The target was a LysM domain-containing protein from a Clostridiales bacterium.

Target sequence: MKTALVCIDIYTVNEGDTLYSISEKYDVPVSLLMRINCIDDPYNLRIGTKLCIPGTEEQLPGNRPEPYKTHTVIPGDTLYLIAKKHGIKLDSLMRANPDIDPYNLLIGTELRIPG

Starting minibinder sequence: SLSPEDLKEFVVHFIQNLAAEVRADPADPALARHAAEIRREHMRLMGGGPGRPLPPMTEADAAEMRRVIERVLRESPRVRRIYERSLAEFLRNQ

Folding the sequences together gives this model.
Amino acid sequence: MKTALVCIDIYTVNEGDTLYSISEKYDVPVSLLMRINCIDDPYNLRIGTKLCIPGTEEQLPGNRPEPYKTHTVIPGDTLYLIAKKHGIKLDSLMRANPDIDPYNLLIGTELRIPG
Amino acid sequence: SLSPEDLKEFVVHFIQNLAAEVRADPADPALARHAAEIRREHMRLMGGGPGRPLPPMTEADAAEMRRVIERVLRESPRVRRIYERSLAEFLRNQ
């Protein structure tokens, strides 16, 4: 019986991050981060990449945390309208989603909403 | 007319509406070409790239951006309709 791993956080890669720095921050082995996130090259970690931080239910704070806030792009959305809907600046939304092509926003894209 | 700062944000909104129309209608290559012209000019002026903040838009940059948009609007009634819708949406959400 496999122990169930859950995403105890969804981490967005920032400037200067490495898998080693993220591994140290969350106390999760680099090898596990790579396997869970299907990463083949630990040195090609793009800013804005969303990483599942694996853990067990015991590692959740008291109760299962709510997922971090996201927005799934629907027809008619633009980054400007999404930013307005969530009460944030357009620039902040773009910085929070650095892997998203701001010139070609596809339906179904999952955006991180900065808080 | 929009201030340079408003134009900066408006053009992102407008470009995304154009891209959606291009995806919905692949049988109109003129639409795709016009959308690419506007996208390219915005990228040139703003140094566009994933995750990079948009630099302030100067009056000179705004003038160049308006000139390209105005030319495309004269050439394409379809792009003009998308522009008008995008502008109405933008102003409503100011």
């Amino acid at each position: 019986m496999k122990t169930a791993l859950v995403c105890i956080d969804i981490y967005t890669v920032n400037e200067g991050d490495t898998l080693y720095s993220i591994s140290e921050k969350y106390d999760v082995p680099v090898s596990l981060l790579m396997r869970i996130n299907c990463i083949d090259d630990p040195y090609n970690l793009r800013i804005g990449t969303k990483l599942c931080i694996p853990g067990t239910e015991e590692q959740l704070p008291g109760n299962r945390p709510e997922p971090y806030k996201t927005h799934t792009v629907i027809p008619g959305d633009t980054l400007y309208l999404i930013a307005k809907k969530h009460g944030i600046k357009l620039d902040s939304l773009m910085r929070a989603n650095p892997d998203i092509d701001p010139y070609n926003l596809l339906i179904g894209t999952e955006l991180r909403i900065p808080g | 007319s929009l201030s340079p700062e408003d134009l900066k944000e408006f053009v992102v909104h407008f470009i995304q509406n154009l891209a959606a129309e291009v995806r919905a209608d692949p049988a109109d290559p003129a639409l795709a070409r016009h959308a690419a012209e506007i996208r390219r000019e915005h990228m040139r002026l703003m140094g566009g790239g994933p995750g990079r903040p948009l630099p302030p838009m100067t009056e000179a940059d705004a003038a160049e951006m308006r000139r390209v948009i105005e030319r495309v609007l004269r050439e394409s009634p379809r792009v003009r309709r998308i522009y008008e819708r995008s502008l109405a949406e933008f102003l409503r959400n100011q």

Every structure, and every gain, loss or lack of change described here, was computed rather than measured.

The first round changed the binder's glutamine 16 to tyrosine and glycine 51 to valine. From helix 1, Gln16 had hydrogen-bonded to the target backbone at Leu79 and Pro102, while Gly51, in a loop, had made a backbone hydrogen bond with target Pro98. Predicted binding was greatly reduced. No reliable complex emerged, perhaps because sites so near the target backbone had little room for these larger side chains.

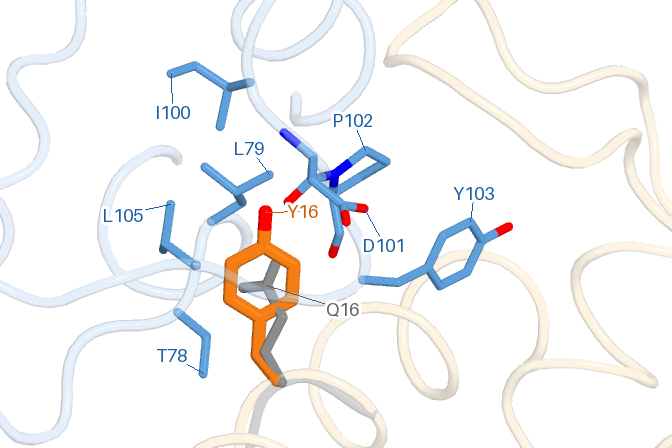
Glutamine 16 to tyrosine near target Leu79 and Pro102, with the old side chain gray, the new one orange and target residues blue. Throughout, dashed lines are the polar contacts of just the one model drawn; the text goes by what most predictions agree on, which may be fewer bonds.

Round two turned glutamate 89 to alanine and phenylalanine 90 to isoleucine, both in helix 4. Glu89 had no lasting contact, whereas Phe90 lay against target Tyr80 and hydrogen-bonded to it through the backbone. The pair was predicted to be strongly deleterious. Ile90 still met Tyr80 but lost the bond, suggesting that a flat ring fitted better than a branched chain.

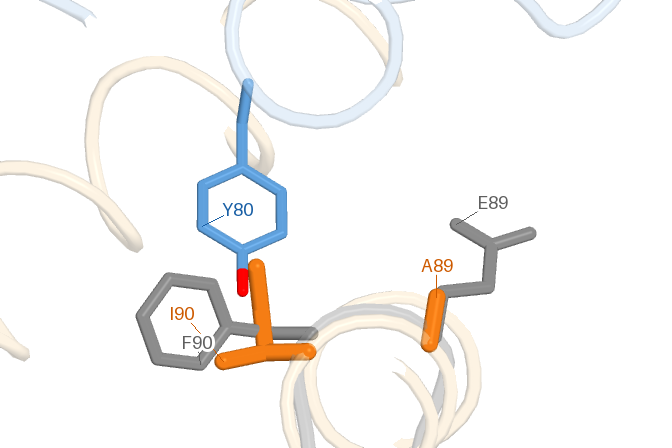
Phenylalanine 90 to isoleucine and glutamate 89 to alanine, with target Tyr80.

Next came arginine 39 to histidine in helix 2 and proline 53 to isoleucine in the loop. The original residues had rested on target Tyr103 and Arg95, respectively. This variant was a poorer predicted binder. Both replacements kept those partners, so the contacts offered no explanation.

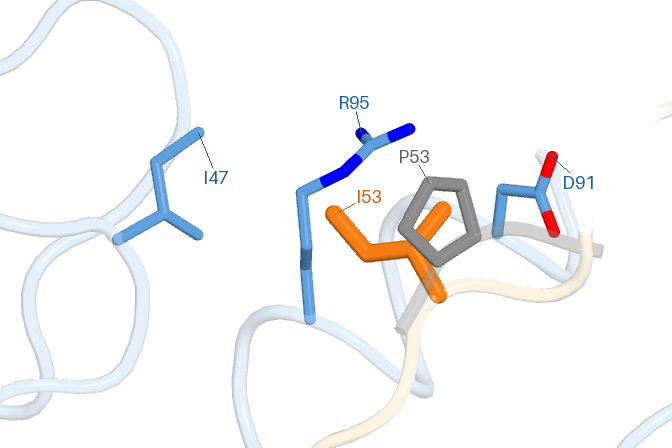
Proline 53 to isoleucine near target Asp91 and Arg95.

Round four combined valine 12 to phenylalanine with glutamate 89 to tyrosine. Val12, in helix 1, had touched target Leu90, and Glu89 had no regular partner. The calculation strongly disfavored the result. It could not place the binder with confidence, possibly because a rigid ring crowded the site around position 12.

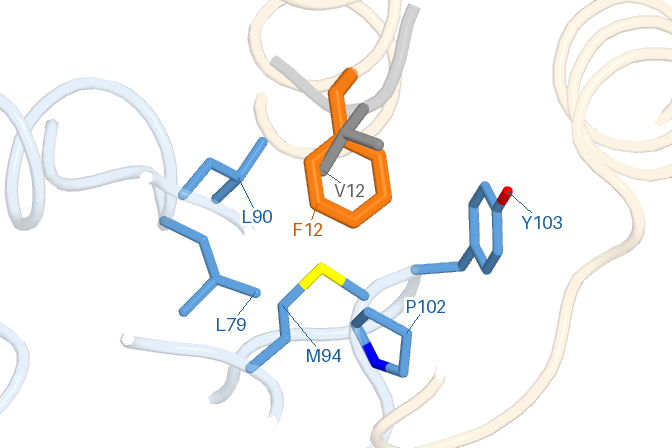
Valine 12 to phenylalanine among target Leu90, Pro102 and Tyr103.

In round five, histidine 13 to leucine accompanied proline 50 to phenylalanine. His13, in helix 1, had hydrogen-bonded to target Thr78 and nestled against Tyr80 and Leu81, while the loop's Pro50 only grazed target Pro98. A large predicted loss followed. The binding geometry became uncertain, and leucine's inability to form a side-chain hydrogen bond may have contributed.

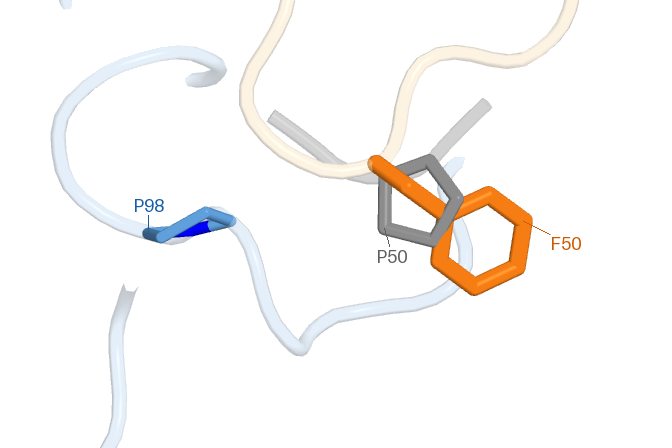
Proline 50 to phenylalanine beside target Pro98.

Round six again changed histidine 13 to leucine, now with glycine 51 to serine, altering the residues bonded to target Thr78 and Pro98. Predicted binding was sharply reduced. Again no dependable complex was found. The shared Leu13 was the natural suspect, although it was never tested alone.

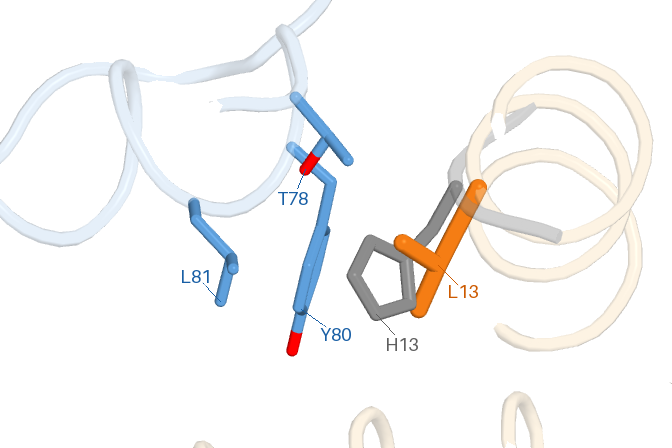
Histidine 13 to leucine beside target Thr78, Tyr80 and Leu81.

The seventh round made two mutations in helix 4, glutamate 89 to aspartate and asparagine 93 to arginine. Only Asn93 had a steady partner, target Tyr80. The variant was a much poorer predicted binder. Arg93 lay instead on target Leu81 and Lys84, and binder Lys8 gained a salt bridge with target Asp91. Leaving Tyr80 and approaching a positive lysine may have outweighed that bridge.

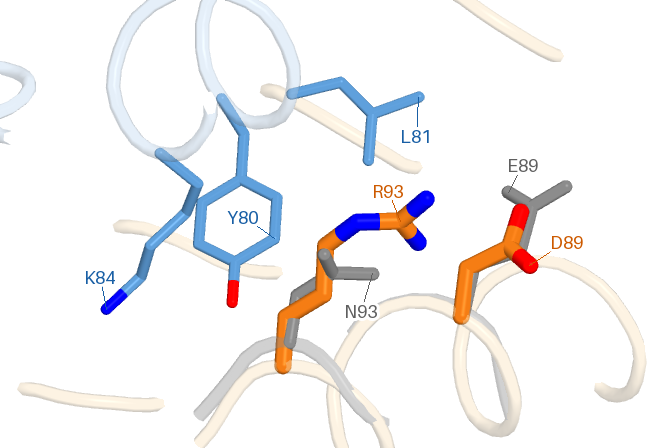
Asparagine 93 to arginine and glutamate 89 to aspartate, with target Tyr80, Leu81 and Lys84.

Round eight changed glycine 51 to alanine and asparagine 93 to serine, at the contacts with target Pro98 and Tyr80. The combination was predicted to be neutral. Ala51 touched target Met94 and moved its backbone bond to Ile100. Ser93 hydrogen-bonded to Tyr80 as binder Phe90 lost its own bond there, so one interaction apparently substituted for another.

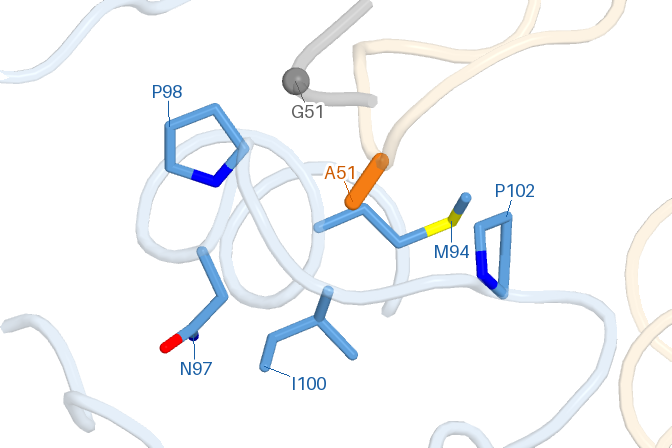
Glycine 51 to alanine near target Met94, Pro98 and Ile100.

Leucine 54 to threonine and glutamine 94 to tyrosine made up round nine. The loop's Leu54 had leaned on target Met94 and made a backbone hydrogen bond to Asp91, while binder Gln94 skimmed target Tyr80 and Lys84. Predicted binding was essentially unchanged. Thr54 kept only a faint contact with Asp91, Tyr94 stayed peripheral, and binder Asn93 reached target Lys84. Leu54's contacts seemed dispensable in this combination.

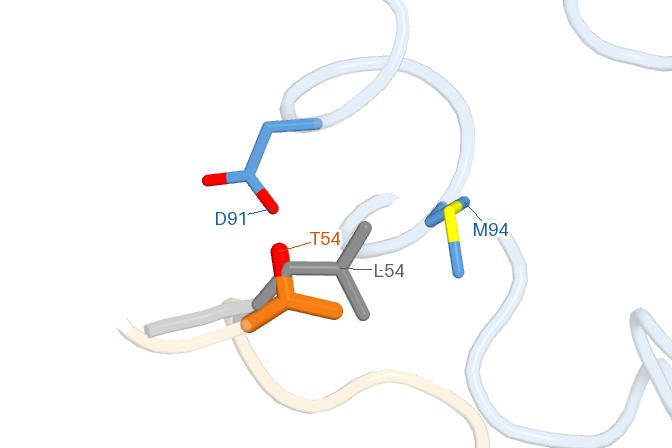
Leucine 54 to threonine beside target Asp91 and Met94.

Round ten paired valine 12 to leucine with methionine 43 to arginine. Val12 had met target Leu90, and Met43, in helix 2, had lain against target Tyr103. The outcome was a predicted gain, and both mutations entered the baseline. Leu12 now pressed against target Pro102 and Tyr103, while Arg43 kept the Tyr103 contact. Leucine's extra reach plausibly suited those nonpolar rings, and arginine can lie along an aromatic face, so either could have helped.

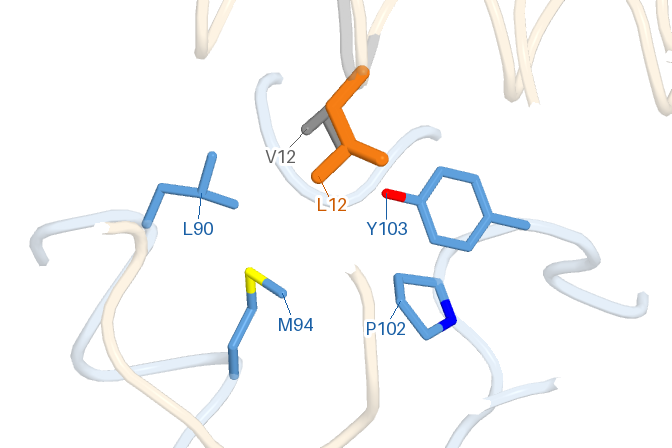
Valine 12 to leucine among target Leu90, Pro102 and Tyr103.

From this baseline, round eleven changed leucine 12 to threonine and proline 50 to alanine. Leu12 had engaged target Pro102 and Tyr103, and Pro50 had brushed the target loop from Pro98 to Pro102. The calculation disfavored this pair by a wide margin. Thr12 fell back to target Leu90, Ala50 remained marginal, and binder Gln16 lost target Leu105. Threonine was probably too short and polar to replace leucine.

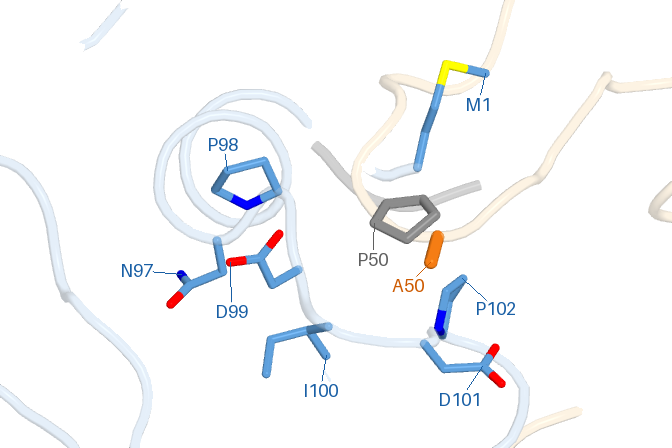
Proline 50 to alanine beside the target loop from Asn97 to Pro102.

Round twelve introduced glutamate 9 to phenylalanine and asparagine 17 to valine in helix 1. Glu9 had rested on target Leu90, and Asn17 had scarcely reached target Thr78. Together they were predicted to be highly deleterious. Phe9 met Leu90 and Asp91, Val17 stayed marginal, and binder Arg23 left target Leu105 and Leu106, though Arg43 gained a salt bridge to target Asp101. A nonpolar ring beside charged Asp91 may have been costly.

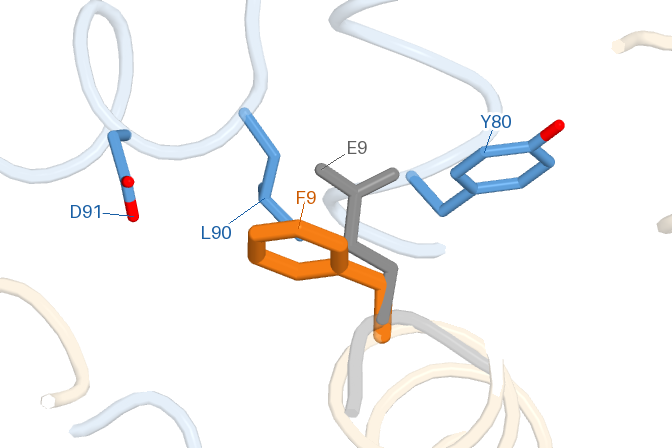
Glutamate 9 to phenylalanine near target Leu90 and Asp91.

In round thirteen the mutations were arginine 23 to leucine and arginine 43 to serine. Arg23, in helix 1, had hydrogen-bonded to target Asn104 and the Leu105 backbone, while Arg43 lay on target Tyr103. Predicted binding stayed about level, and the baseline was kept. Leu23 made no lasting contact, but Ser43 still touched Tyr103 and added a backbone hydrogen bond to it. Neither arginine appeared essential, unless opposing effects had cancelled.

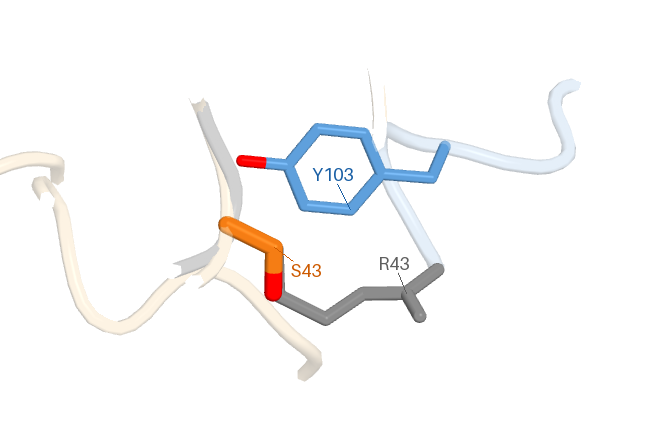
Arginine 43 to serine beside target Tyr103.

Round fourteen took histidine 13 to asparagine and proline 50 to tyrosine. His13 had engaged target Thr78, Tyr80 and Leu81, and Pro50 had skirted the target's Pro98 loop. The predicted loss was large. Asn13 preserved the Thr78 hydrogen bond but lost Leu81, while Tyr50 settled onto target Pro98 through Asp101. Histidine may have been needed for its ring as well as its bond, or the bulky tyrosine may have suited that acidic loop poorly.

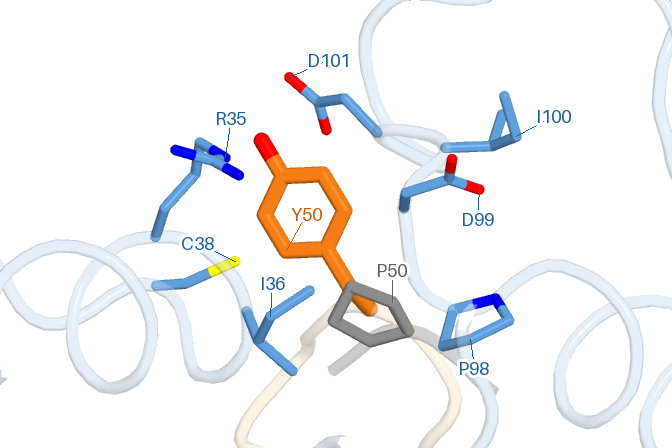
Proline 50 to tyrosine along target Pro98, Asp99, Ile100 and Asp101.

Round fifteen changed glutamine 16 to histidine and proline 50 to leucine. Gln16 had touched target Thr78 and Leu105 and bonded to the backbone of Leu79 and Pro102, whereas Pro50's contacts were faint. Predicted binding was improved, and this variant became the baseline. His16 retained glutamine's contacts, and Leu50 had no steady partner. The binder shifted, bringing its Arg43 into a salt bridge with target Asp101 and its Arg52 onto target Met94, while its Arg23 left Leu105 and Leu106. A more rigid hydrogen-bonding side chain at 16, a rearranged loop, or both could have been responsible.

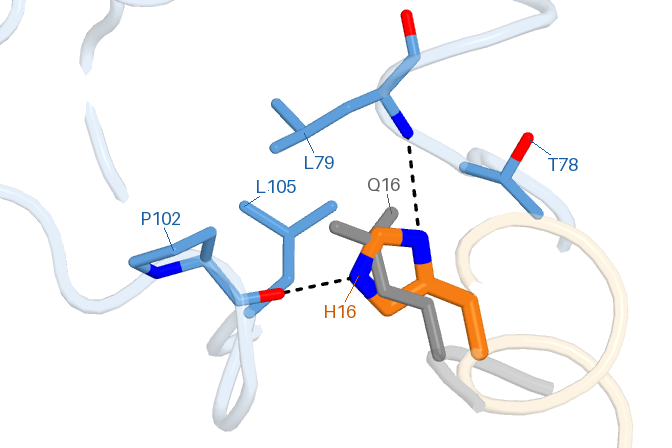
Glutamine 16 to histidine among target Thr78, Leu79, Pro102 and Leu105.

Leucine 12 to proline and arginine 39 to alanine followed in round sixteen. Both old residues had contacted target Tyr103, and Leu12 also Pro102. This was a far poorer predicted binder. Pro12 lost steady contact, Ala39 only grazed Tyr103, and the binder moved. Uncovering the tyrosine was a likely cause, and proline may also have distorted helix 1.

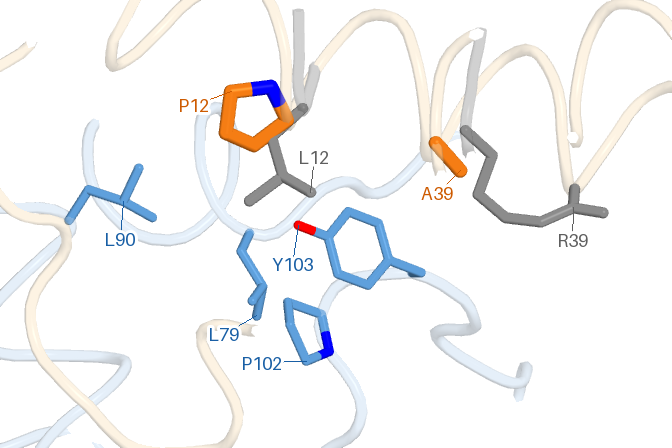
Leucine 12 to proline and arginine 39 to alanine, with target Pro102 and Tyr103.

Round seventeen returned leucine 50 to proline and changed asparagine 93 to histidine. Leu50 had no regular partner, while Asn93 had touched target Tyr80 and made a backbone hydrogen bond to Lys84. The calculation disfavored the pair. Pro50 met target Cys38 and Asp101, and His93 spread over Tyr80, Leu81 and Lys84 without that bond. As the binder shifted, its Arg52 lost target Met94 and the Ile100 backbone, hinting that position 50 acted through the loop's shape.

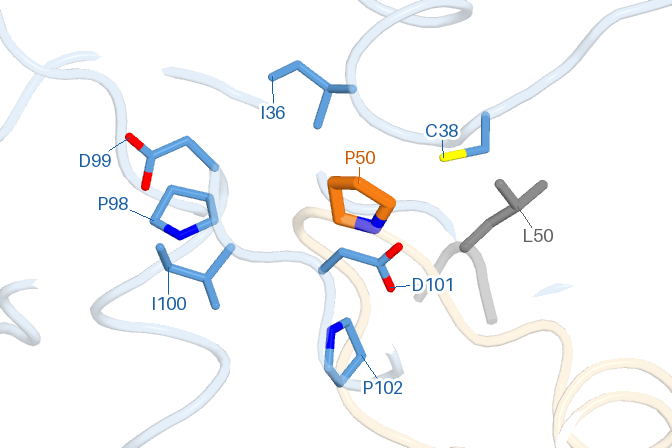
Leucine 50 to proline near target Cys38 and Asp101.

The best design was therefore that of round fifteen, carrying Leu12, His16, Arg43 and Leu50. It was a much better predicted binder than the start, with a confidently modelled interface.

Final sequence: SLSPEDLKEFVLHFIHNLAAEVRADPADPALARHAAEIRREHRRLMGGGLGRPLPPMTEADAAEMRRVIERVLRESPRVRRIYERSLAEFLRNQ

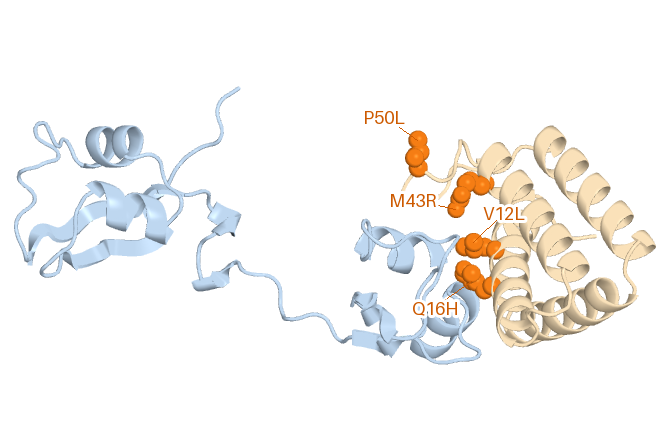
The final complex, with the target pale blue, the binder pale orange and side chains that differ from the start as orange spheres.

Because mutations came in pairs, the preferences at single positions remain inferences. The predictions favor a binder that surrounds target Pro102 and Tyr103, using a medium-sized nonpolar leucine at 12 alongside Ile15, Arg39 and His42. They favor histidine at 13 and 16, where compact polar rings can both pack and hydrogen-bond, to target Thr78 and to the Leu79 and Pro102 backbone respectively. At target Tyr80, they favor phenylalanine at 90 and a small polar residue at 93. In the binder's loop, Leu50 and a small residue at 51 accompanied Arg52's hold on target Met94 and Ile100. Binder positions 23, 43, 54 and 94 appeared more forgiving. The calculations argue against aromatic residues at 9, 12 and 50, tyrosine at 16, threonine or proline at 12, arginine at 93, and replacing His13 with leucine or asparagine.